# Tuning a minibinder against a DUF4911 protein

The target is a bacterial DUF4911 domain-containing protein, possibly just one domain of it. The binder is a helical miniprotein of 93 residues.

Target sequence: MSETTATDQLRPIFLKLPPDNIVQLKFTLESYEGLGILRTLDSDTGEVVILALEDTLADVESLLESIKGELGMRKIEAPESLEGDWLLMGM

Starting binder: SRIKLIIKLFLVKFKDNPVLSNILKALASSDEDNVEDLLDEVFDDDDDIDDLDNVDFSKGGLKGVGEIYKSASDEDKEKFKELLKTMKDLLKD

Predicted structure:
Amino acid sequence: MSETTATDQLRPIFLKLPPDNIVQLKFTLESYEGLGILRTLDSDTGEVVILALEDTLADVESLLESIKGELGMRKIEAPESLEGDWLLMGM
Amino acid sequence: SRIKLIIKLFLVKFKDNPVLSNILKALASSDEDNVEDLLDEVFDDDDDIDDLDNVDFSKGGLKGVGEIYKSASDEDKEKFKELLKTMKDLLKD
């Protein structure tokens, strides 16, 4: 079924939060096995990406919504600084 | 494990590249310690790959990875090097 191939898609979520809270976001995400991997894009500005899969996206977004106020985070568009990023190209 | 999740993410990202997909499948079937040893061998104190062509893949249970790598085009070899660097960077965060 063509719909099942959509579950095999990499789903990046770009976020900005206070830099001091990045470690807590990372540990919170990693406390749930298999949800996603955090990559820091700019530690000085607090720009990060969470790499999730289509199958985990809803759970990751629910987690993020539950903690976004505590960590002061918001979704952002993909930063222009990613144009040379081999993994994230085509976002 | 973070290594296994990263491999799964890469398999999804590169599903349309048969060489990278086969290498990733071989990595996924290996023990996490063998993959970690590979990363330690191909990187020194910086993030540059020193010499992937001289790595002995028959050590550490990665013979299938080595066989695929040796037969790969120069372009796919470069993509595999970028894949290893990206994996190391993700583990560092």
């Amino acid at each position: 079924m063509s719909e099942t191939t959509a579950t095999d898609q990499l789903r990046p979520i770009f976020l900005k939060l206070p830099p001091d809270n990045i470690v807590q976001l990372k540990f919170t995400l990693e406390s749930y096995e298999g949800l996603g991997i955090l990559r820091t894009l700019d530690s000085d500005t607090g720009e990060v990406v969470i790499l999730a899969l289509e199958d985990t996206l809803a759970d990751v977004e629910s987690l993020l919504e539950s903690i976004k106020g505590e960590l002061g985070m918001r979704k952002i568009e993909a930063p222009e600084s990613l144009e040379g990023d081999w993994l994230l190209m085509g976002m | 494990s973070r290594i296994k999740l990263i491999i799964k993410l890469f398999l999804v990202k590169f599903k349309d590249n048969p060489v990278l997909s086969n290498i990733l499948k071989a990595l996924a079937s290996s023990d996490e310690d063998n993959v970690e040893d590979l990363l330690d061998e191909v990187f020194d104190d910086d993030d540059d790959i020193d010499d992937l062509d001289n790595v002995d893949f028959s050590k550490g249970g990665l013979k299938g990875v080595g066989e695929i790598y040796k037969s790969a085009s120069d372009e796919d070899k470069e993509k595999f090097k970028e894949l290893l660097k990206t994996m190391k960077d993700l583990l560092k965060d």

The target's site includes a hydrophobic patch of strand residues: Leu10, Ile37, Leu51 and Leu53. A loop adds Trp86 and Leu87, while Asp8, Gln9, Lys26, Arg39 and Thr40 offer polar groups. The binder meets this surface mainly through helices 1 and 5.

Every structure and binding outcome here comes from computation, and nothing has been measured. Each variant is built from and compared with the current lead, the best design so far, which at first is the starting binder.

## 1. K8M and F10Y

The pair K8M and F10Y is predicted to be strongly affinity-reducing. In the lead, binder Lys8 rests against target Leu53, and binder Phe10 against target Leu87. Methionine removes a charge, and tyrosine adds a hydroxyl that may be costly to bury. The variant has no reliable bound structure, and either swap could be responsible.

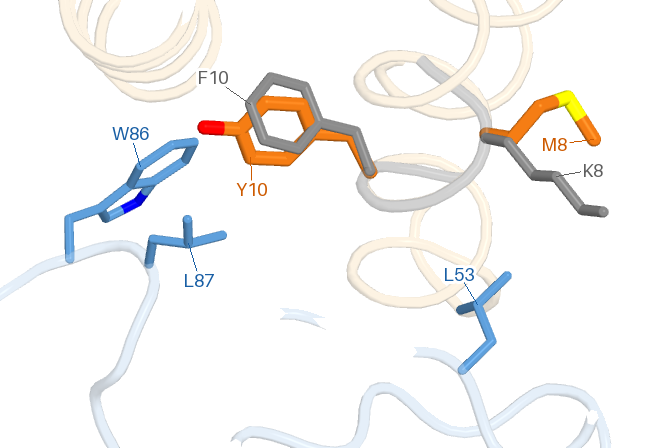
K8M and F10Y overlaid on the lead's pose, with old side chains in gray, new ones in orange and target Leu53, Trp86 and Leu87 in blue. In every panel, a dashed line is a polar contact in that particular model; the text follows the consensus of the predictions, so the two can differ.

## 2. L5Q, V12I and L83I

Together, L5Q, V12I and L83I are modelled as a probable large impairment. The lead's Leu5 covers target Gly34, Gly36 and Ile37, its Val12 meets target Asp8, Gln9 and Leu53, and its Leu83 touches target Trp86. Polar glutamine may suit the first spot poorly, or an isoleucine may fit badly, but the variant cannot be placed reliably enough to tell.

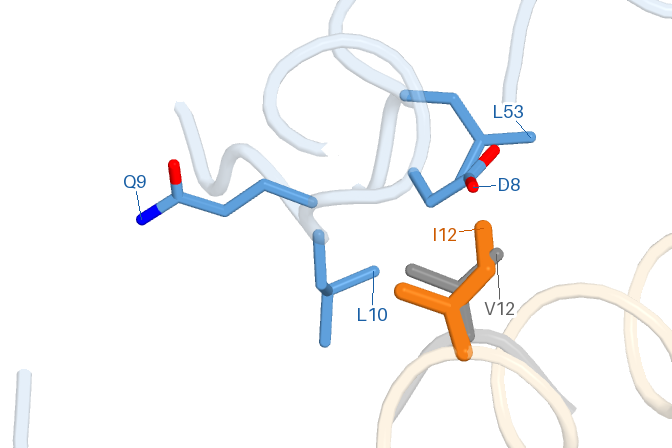
V12I overlaid on the lead's pose beside target Asp8, Gln9, Leu10 and Leu53.

## 3. V12A and L83M

With V12A and L83M, predicted affinity is similar to that of the current lead, which stays. Binder Ala12 keeps target Gln9 but no longer reaches Asp8 or Leu53, while binder Met83 takes over leucine's contact with target Trp86. Valine's extra reach appears dispensable.

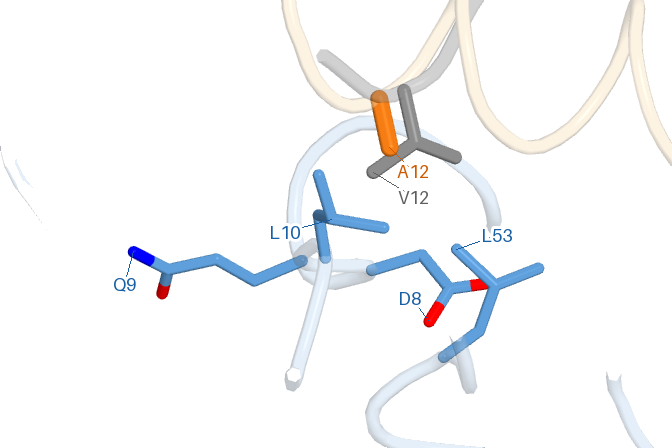
V12A beside target Asp8, Gln9, Leu10 and Leu53.

## 4. I6Q and E82D

The swaps I6Q and E82D make the computed hold on the target much looser. The lead sets Ile6 against target Ile37 and Glu82 against target Trp86, whereas the variant finds no dependable placement. Putting an amide against a hydrophobic strand residue is a plausible cause, though aspartate, shorter than glutamate and less comfortable in a helix, may contribute.

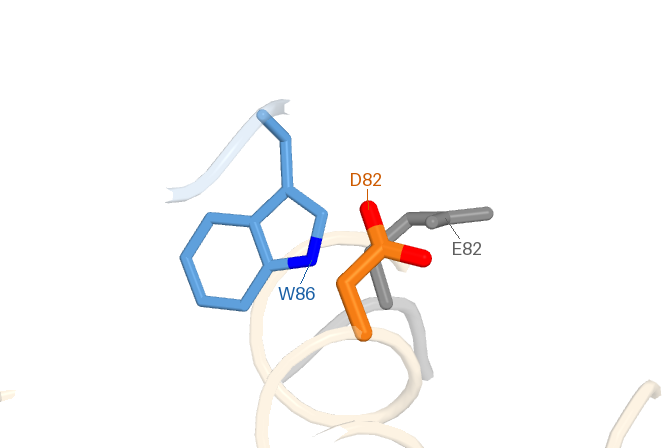
E82D beside target Trp86.

## 5. L90A

Under L90A, predicted binding is impaired. Binder Leu90 lies against target Ile37 and Arg39, while alanine makes no lasting contact. The binder also loses Thr86's contact with target Trp86 and Asp93's hydrogen bond to the backbone of target Thr40. This single swap suggests that leucine's bulk helps seat the whole end of helix 5.

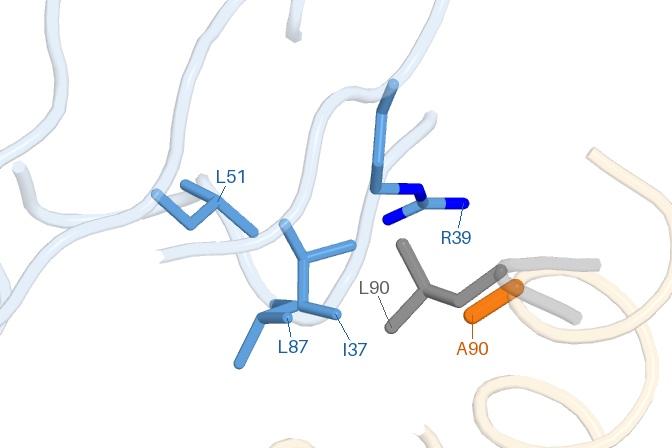
L90A beside target Ile37, Arg39, Leu51 and Leu87.

## 6. S1G and L9N

The combination of S1G and L9N is computed to be strongly affinity-reducing. Binder Ser1 only grazes target Glu33, but binder Leu9 sits among target Leu10, Ile37, Leu51 and Leu53. No trustworthy complex emerges after the swaps. Asparagine is the likelier cause, since its amide would give up water to enter hydrophobic surroundings, but it is not tested alone.

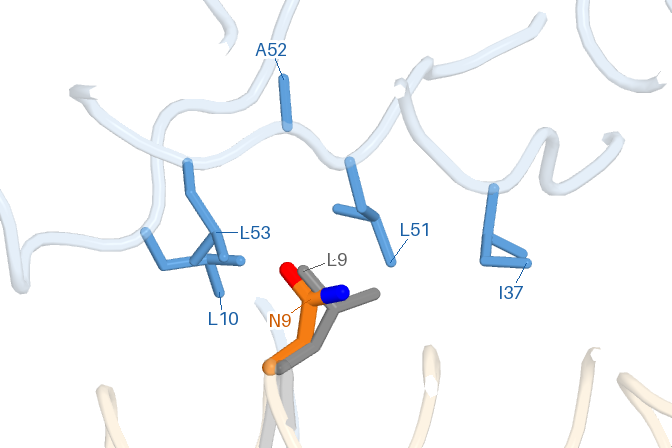
L9N overlaid on the lead's pose among target Leu10, Ile37, Leu51 and Leu53.

## 7. R2K and L9I

R2K with L9I is modelled as a probable improvement and becomes the current lead. Binder Lys2, like arginine, forms a salt bridge with target Glu30 while lying near the like charge of target Lys26. Binder Ile9 keeps target Ile37 and Leu53 but gives up Leu10 and Leu51.

Elsewhere, target Trp86 trades binder Glu82 and Leu83 for Phe10 and Lys13. Binder Leu90 gains target Leu51, and binder Lys13 loses its hydrogen bond to target Met89. Isoleucine's branching may let the helices settle differently, although the gain belongs to the pair.

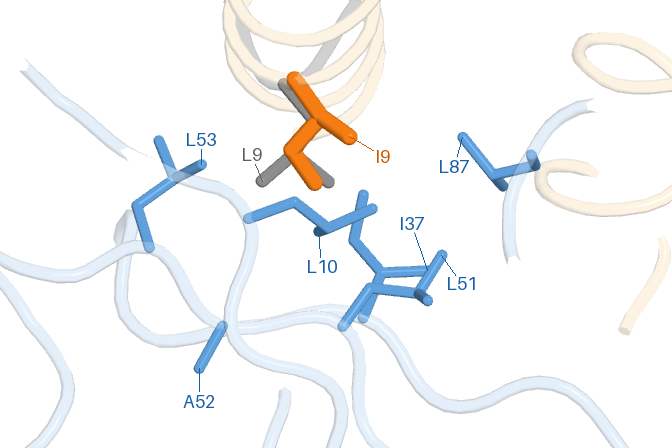
L9I among target Leu10, Ile37, Leu51, Leu53 and Leu87.

## 8. S30K

For S30K, expected affinity is similar to the lead's, and the swap is not kept. Binder position 30 lies in a loop where neither serine nor lysine steadily touches the target, so the new charge presumably faces solvent.

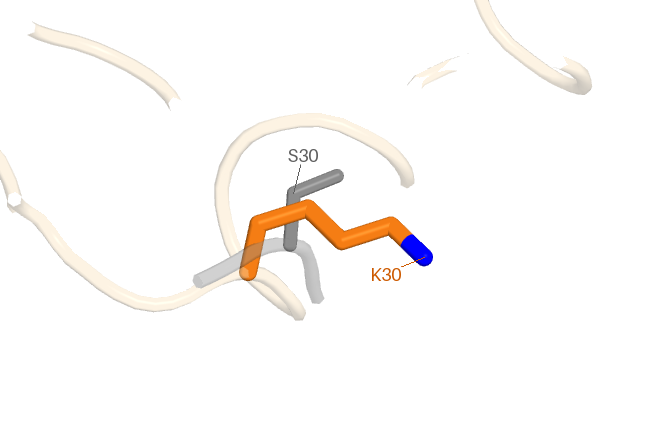
S30K, with no target residue near enough to draw.

## 9. V12A and L83E

V12A and L83E leave the modelled hold neither tighter nor looser, so the lead stands. Binder Ala12 again retains only target Gln9, and binder Glu83 leans on target Trp86, which leucine only brushes in this lead. New contacts, including binder Ile9 with target Leu51 and a hydrogen bond from binder Lys15 to target Gln9, may offset the loss of valine. Position 83 seems able to accept even a charge.

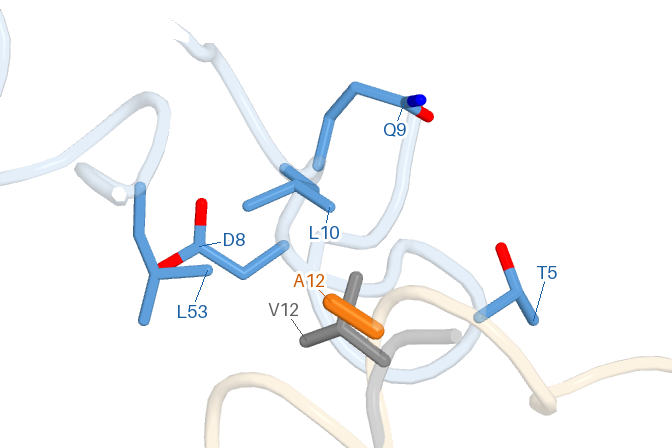
V12A beside target Thr5, Asp8, Gln9, Leu10 and Leu53.

## 10. F10I, F14M and L90E

Binding under F10I, F14M and L90E is predicted to be impaired. Both binder phenylalanines touch target Trp86 in the lead. Ile10 keeps that contact but loses target Leu87, and Met14 hardly reaches the ring.

Binder Glu90 forms a salt bridge with target Arg39 and touches Ile37, but gives up target Leu51 and approaches the like charge of Glu30. Binder Asp93 also loses hydrogen bonds to target Lys26 and Thr40. Whichever swap matters most, the new salt bridge does not cover the combined cost.

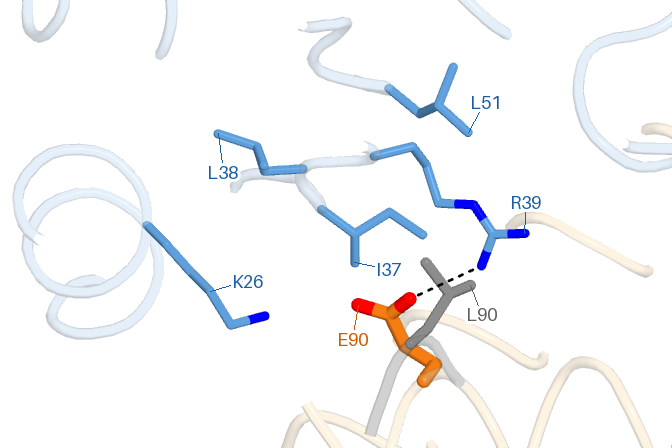
L90E beside target Lys26, Ile37, Arg39 and Leu51.

## 11. K8W, F10W and K15F

The set K8W, F10W and K15F is classed as strongly affinity-reducing in the prediction. The lead's Lys8 touches target Thr5 and Leu53 and pairs with Asp55. Its Phe10 meets target Trp86 and Leu87, and its Lys15 skims target Ala6 and Asp8. The swaps remove two positive charges and may crowd the interface, but without a credible bound structure the cause remains open.

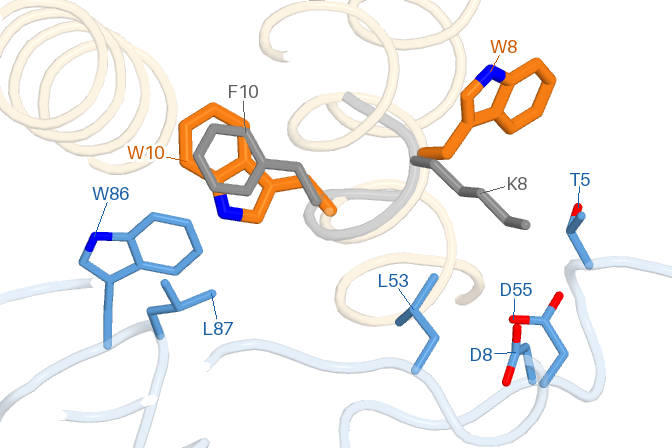
K8W and F10W overlaid on the lead's pose near target Leu53, Asp55, Trp86 and Leu87.

## 12. S1V and K2L

S1V with K2L is a probable impairment by computation. Binder Val1 makes fuller contact with target Glu33 than serine does. Binder Leu2 touches target Glu30 and Ile37 but cannot form lysine's salt bridge. Meanwhile, binder Val12 loses target Leu53 and binder Leu90 loses target Leu51, so hydrophobic bulk at the tip may disturb the fit elsewhere.

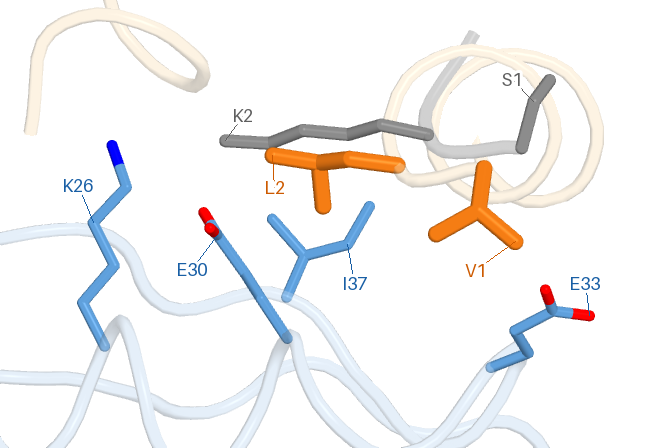
S1V and K2L beside target Lys26, Glu30, Glu33 and Ile37.

## 13. K13Y

With K13Y, predicted affinity is lower than the lead's. Binder Lys13 lies along target Trp86 and Leu87 and hydrogen-bonds to the backbone of both. Tyrosine additionally reaches target Leu10 and Gly90, but keeps only the bond to Leu87. Binder Ile9 loses target Ile37, and binder Val12 loses target Asp8 and Leu53. A slender, amine-tipped side chain seems to suit this loop better than a ring that may shift helix 1.

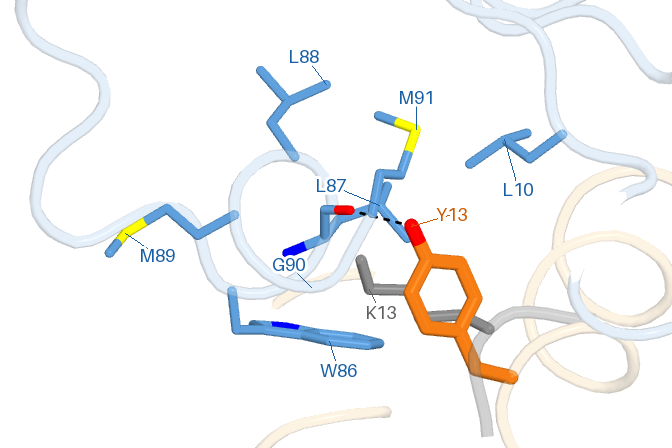
K13Y beside target Leu10 and the loop from Trp86 to Met91.

## 14. K79D

K79D makes the predicted hold tighter and is carried into the current lead. Binder Lys79, in helix 5, has no stable target contact, whereas aspartate hydrogen-bonds to target Trp86, plausibly through the indole NH.

That tryptophan gains binder Leu20, while losing its packing with binder Phe10 and Lys13 and a hydrogen bond from binder Thr86. Binder Phe14 now reaches target Leu87. The benefit comes from this one swap, though it may reflect the new bond, the repacking or both.

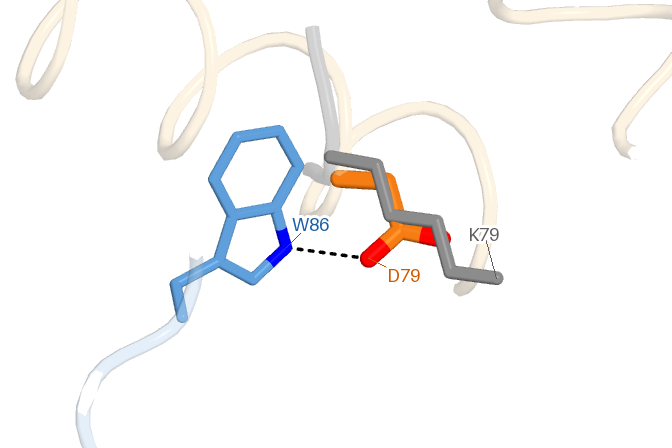
K79D beside target Trp86.

## 15. F43V and D93Q

Under F43V and D93Q, computed binding is improved, and both swaps join the lead. Binder position 43 has no steady target contact either way. At the binder's C-terminus, Gln93 keeps aspartate's contact with target Arg39 and its hydrogen bond to the Thr40 backbone. It adds target Leu38 but drops the other links to Thr40 and Lys26.

Binder Asp89 gains a salt bridge with target Arg39, and the backbone of binder Ser1 bonds to target Glu33. Removing one carboxylate may free the arginine to pair with another, but an indirect effect of F43V cannot be excluded.

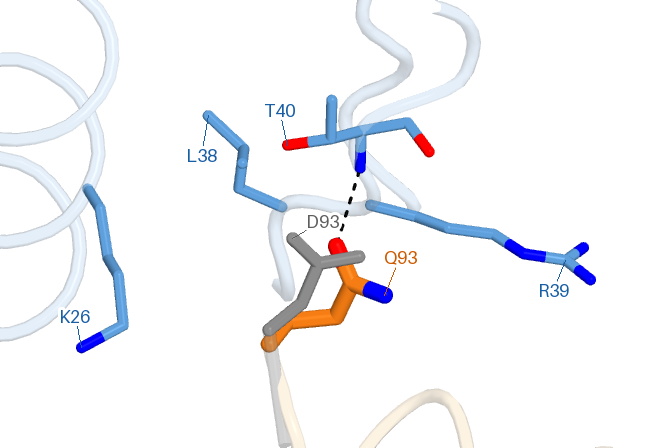
D93Q beside target Lys26, Leu38, Arg39 and Thr40.

## 16. K2G, L5A and L83A

The trio K2G, L5A and L83A is predicted to be affinity-enhancing and becomes the current lead. Binder Gly2 gives up lysine's salt bridge with target Glu30 and its contact with Ile37. Binder Ala5 only skims target Gly36 and Ile37, which leucine covers along with Gly34, while binder Ala83 still meets target Trp86.

Binder Ile9 and Val12 now reach target Leu10, and binder Phe10 regains target Trp86, although binder Asp79 loses its hydrogen bond there. Smaller side chains at the edge may let the center fit better, but no single swap can be credited.

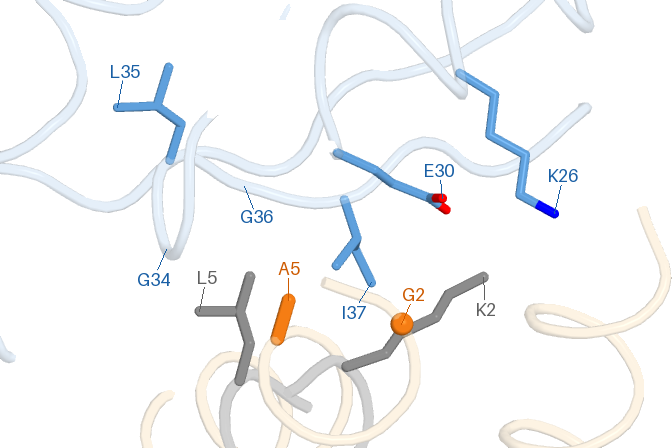
K2G and L5A beside target Lys26, Glu30, Gly34, Gly36 and Ile37.

## 17. K8P

K8P is modelled as a probable impairment. Binder Lys8 lies against target Leu53, which proline scarcely reaches, and binder Val12 loses target Asp8. Proline also lacks the backbone NH used in helical hydrogen bonding, so it may distort helix 1.

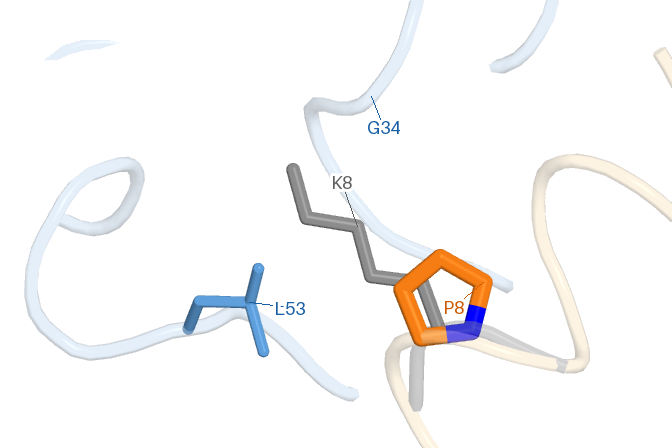
K8P beside target Gly34 and Leu53.

## 18. K13E and L20Q

With K13E and L20Q, expected affinity is far lower than the lead's. Binder Lys13 touches target Leu10 and Leu87 and hydrogen-bonds to the backbone of Leu87 and Met89, while binder Leu20, in helix 2, meets target Trp86. Glutamate cannot donate such bonds, and glutamine makes a hydrophobic contact polar. Either could explain why the variant finds no convincing placement.

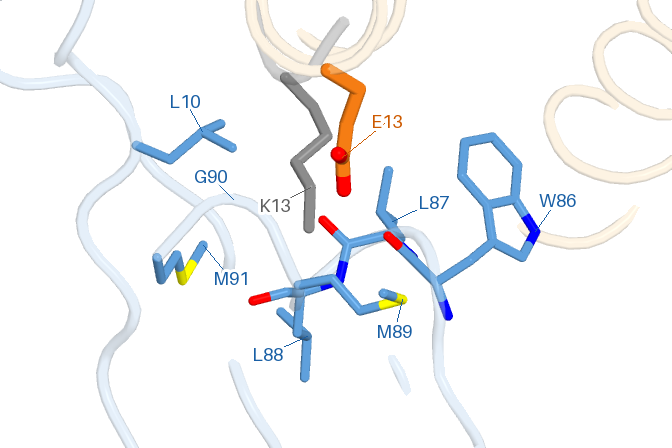
K13E beside target Leu10 and the loop from Trp86 to Met91.

## 19. K15R

K15R leaves the computed hold neither tighter nor looser and is not kept. At this binder loop position, lysine and arginine both hydrogen-bond to the backbone of target Asp8, so either long, positive donor seems to serve.

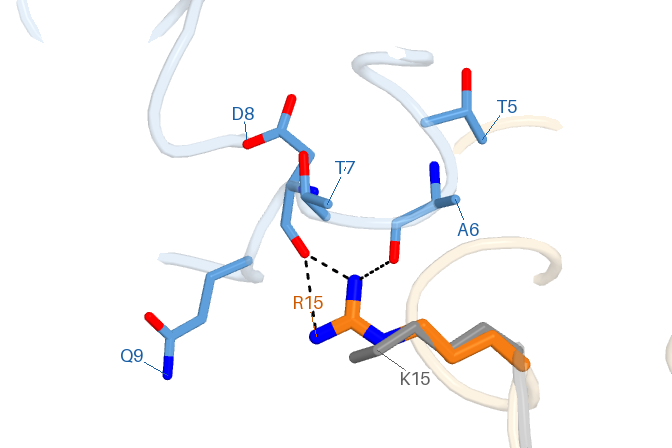
K15R beside target residues Thr5 through Gln9.

## What the predictions favor

The best design overall is variant 16: SGIKAIIKIFLVKFKDNPVLSNILKALASSDEDNVEDLLDEVVDDDDDIDDLDNVDFSKGGLKGVGEIYKSASDEDKEDFKEALKTMKDLLKQ

Relative to the start, it carries R2G, L5A, L9I, F43V, K79D, L83A and D93Q. It is predicted to bind far better, with a confidently modelled interface.

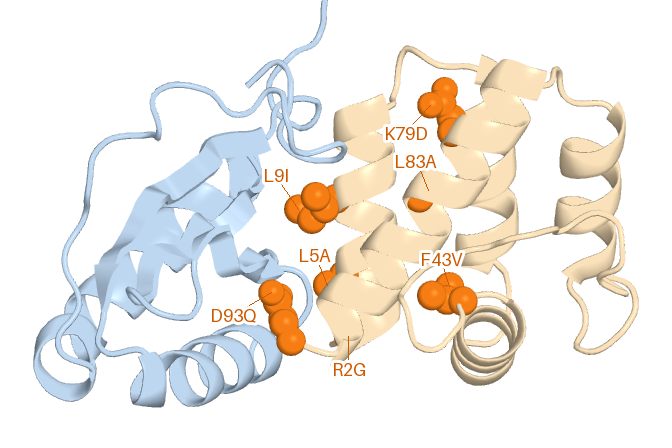
The whole final complex, with the target in pale blue, the binder in pale orange and side chains that differ from the start as orange spheres.

The predictions favor aliphatic side chains over the target's strands: binder Ile6 on target Ile37, binder Ile9 at the center of the hydrophobic patch, and binder Leu90 against target Ile37 and Arg39. Around target Trp86 and Leu87, they favor binder Phe10, Phe14, Leu20 and Thr86, with binder Lys13 donating hydrogen bonds to the loop's backbone. Single swaps support the binder's Lys8, Lys13, Asp79 and Leu90, while the other preferences rest on combined swaps or contacts alone.

At the edges, the favored binder has small residues at positions 2 and 5, Asp89 paired with target Arg39, and Gln93 hydrogen-bonded to target Lys26, Leu38 and Thr40. Binder position 83 accepts varied side chains, position 12 tolerates alanine, and position 15 takes lysine or arginine.

The predictions argue against proline at binder position 8, tyrosine at 13 and shrinking Leu90. Less certainly, they disfavor polar residues at 6, 9 or 20, acids at 13 or 90, hydrophobic bulk at the N-terminus and replacing Phe10.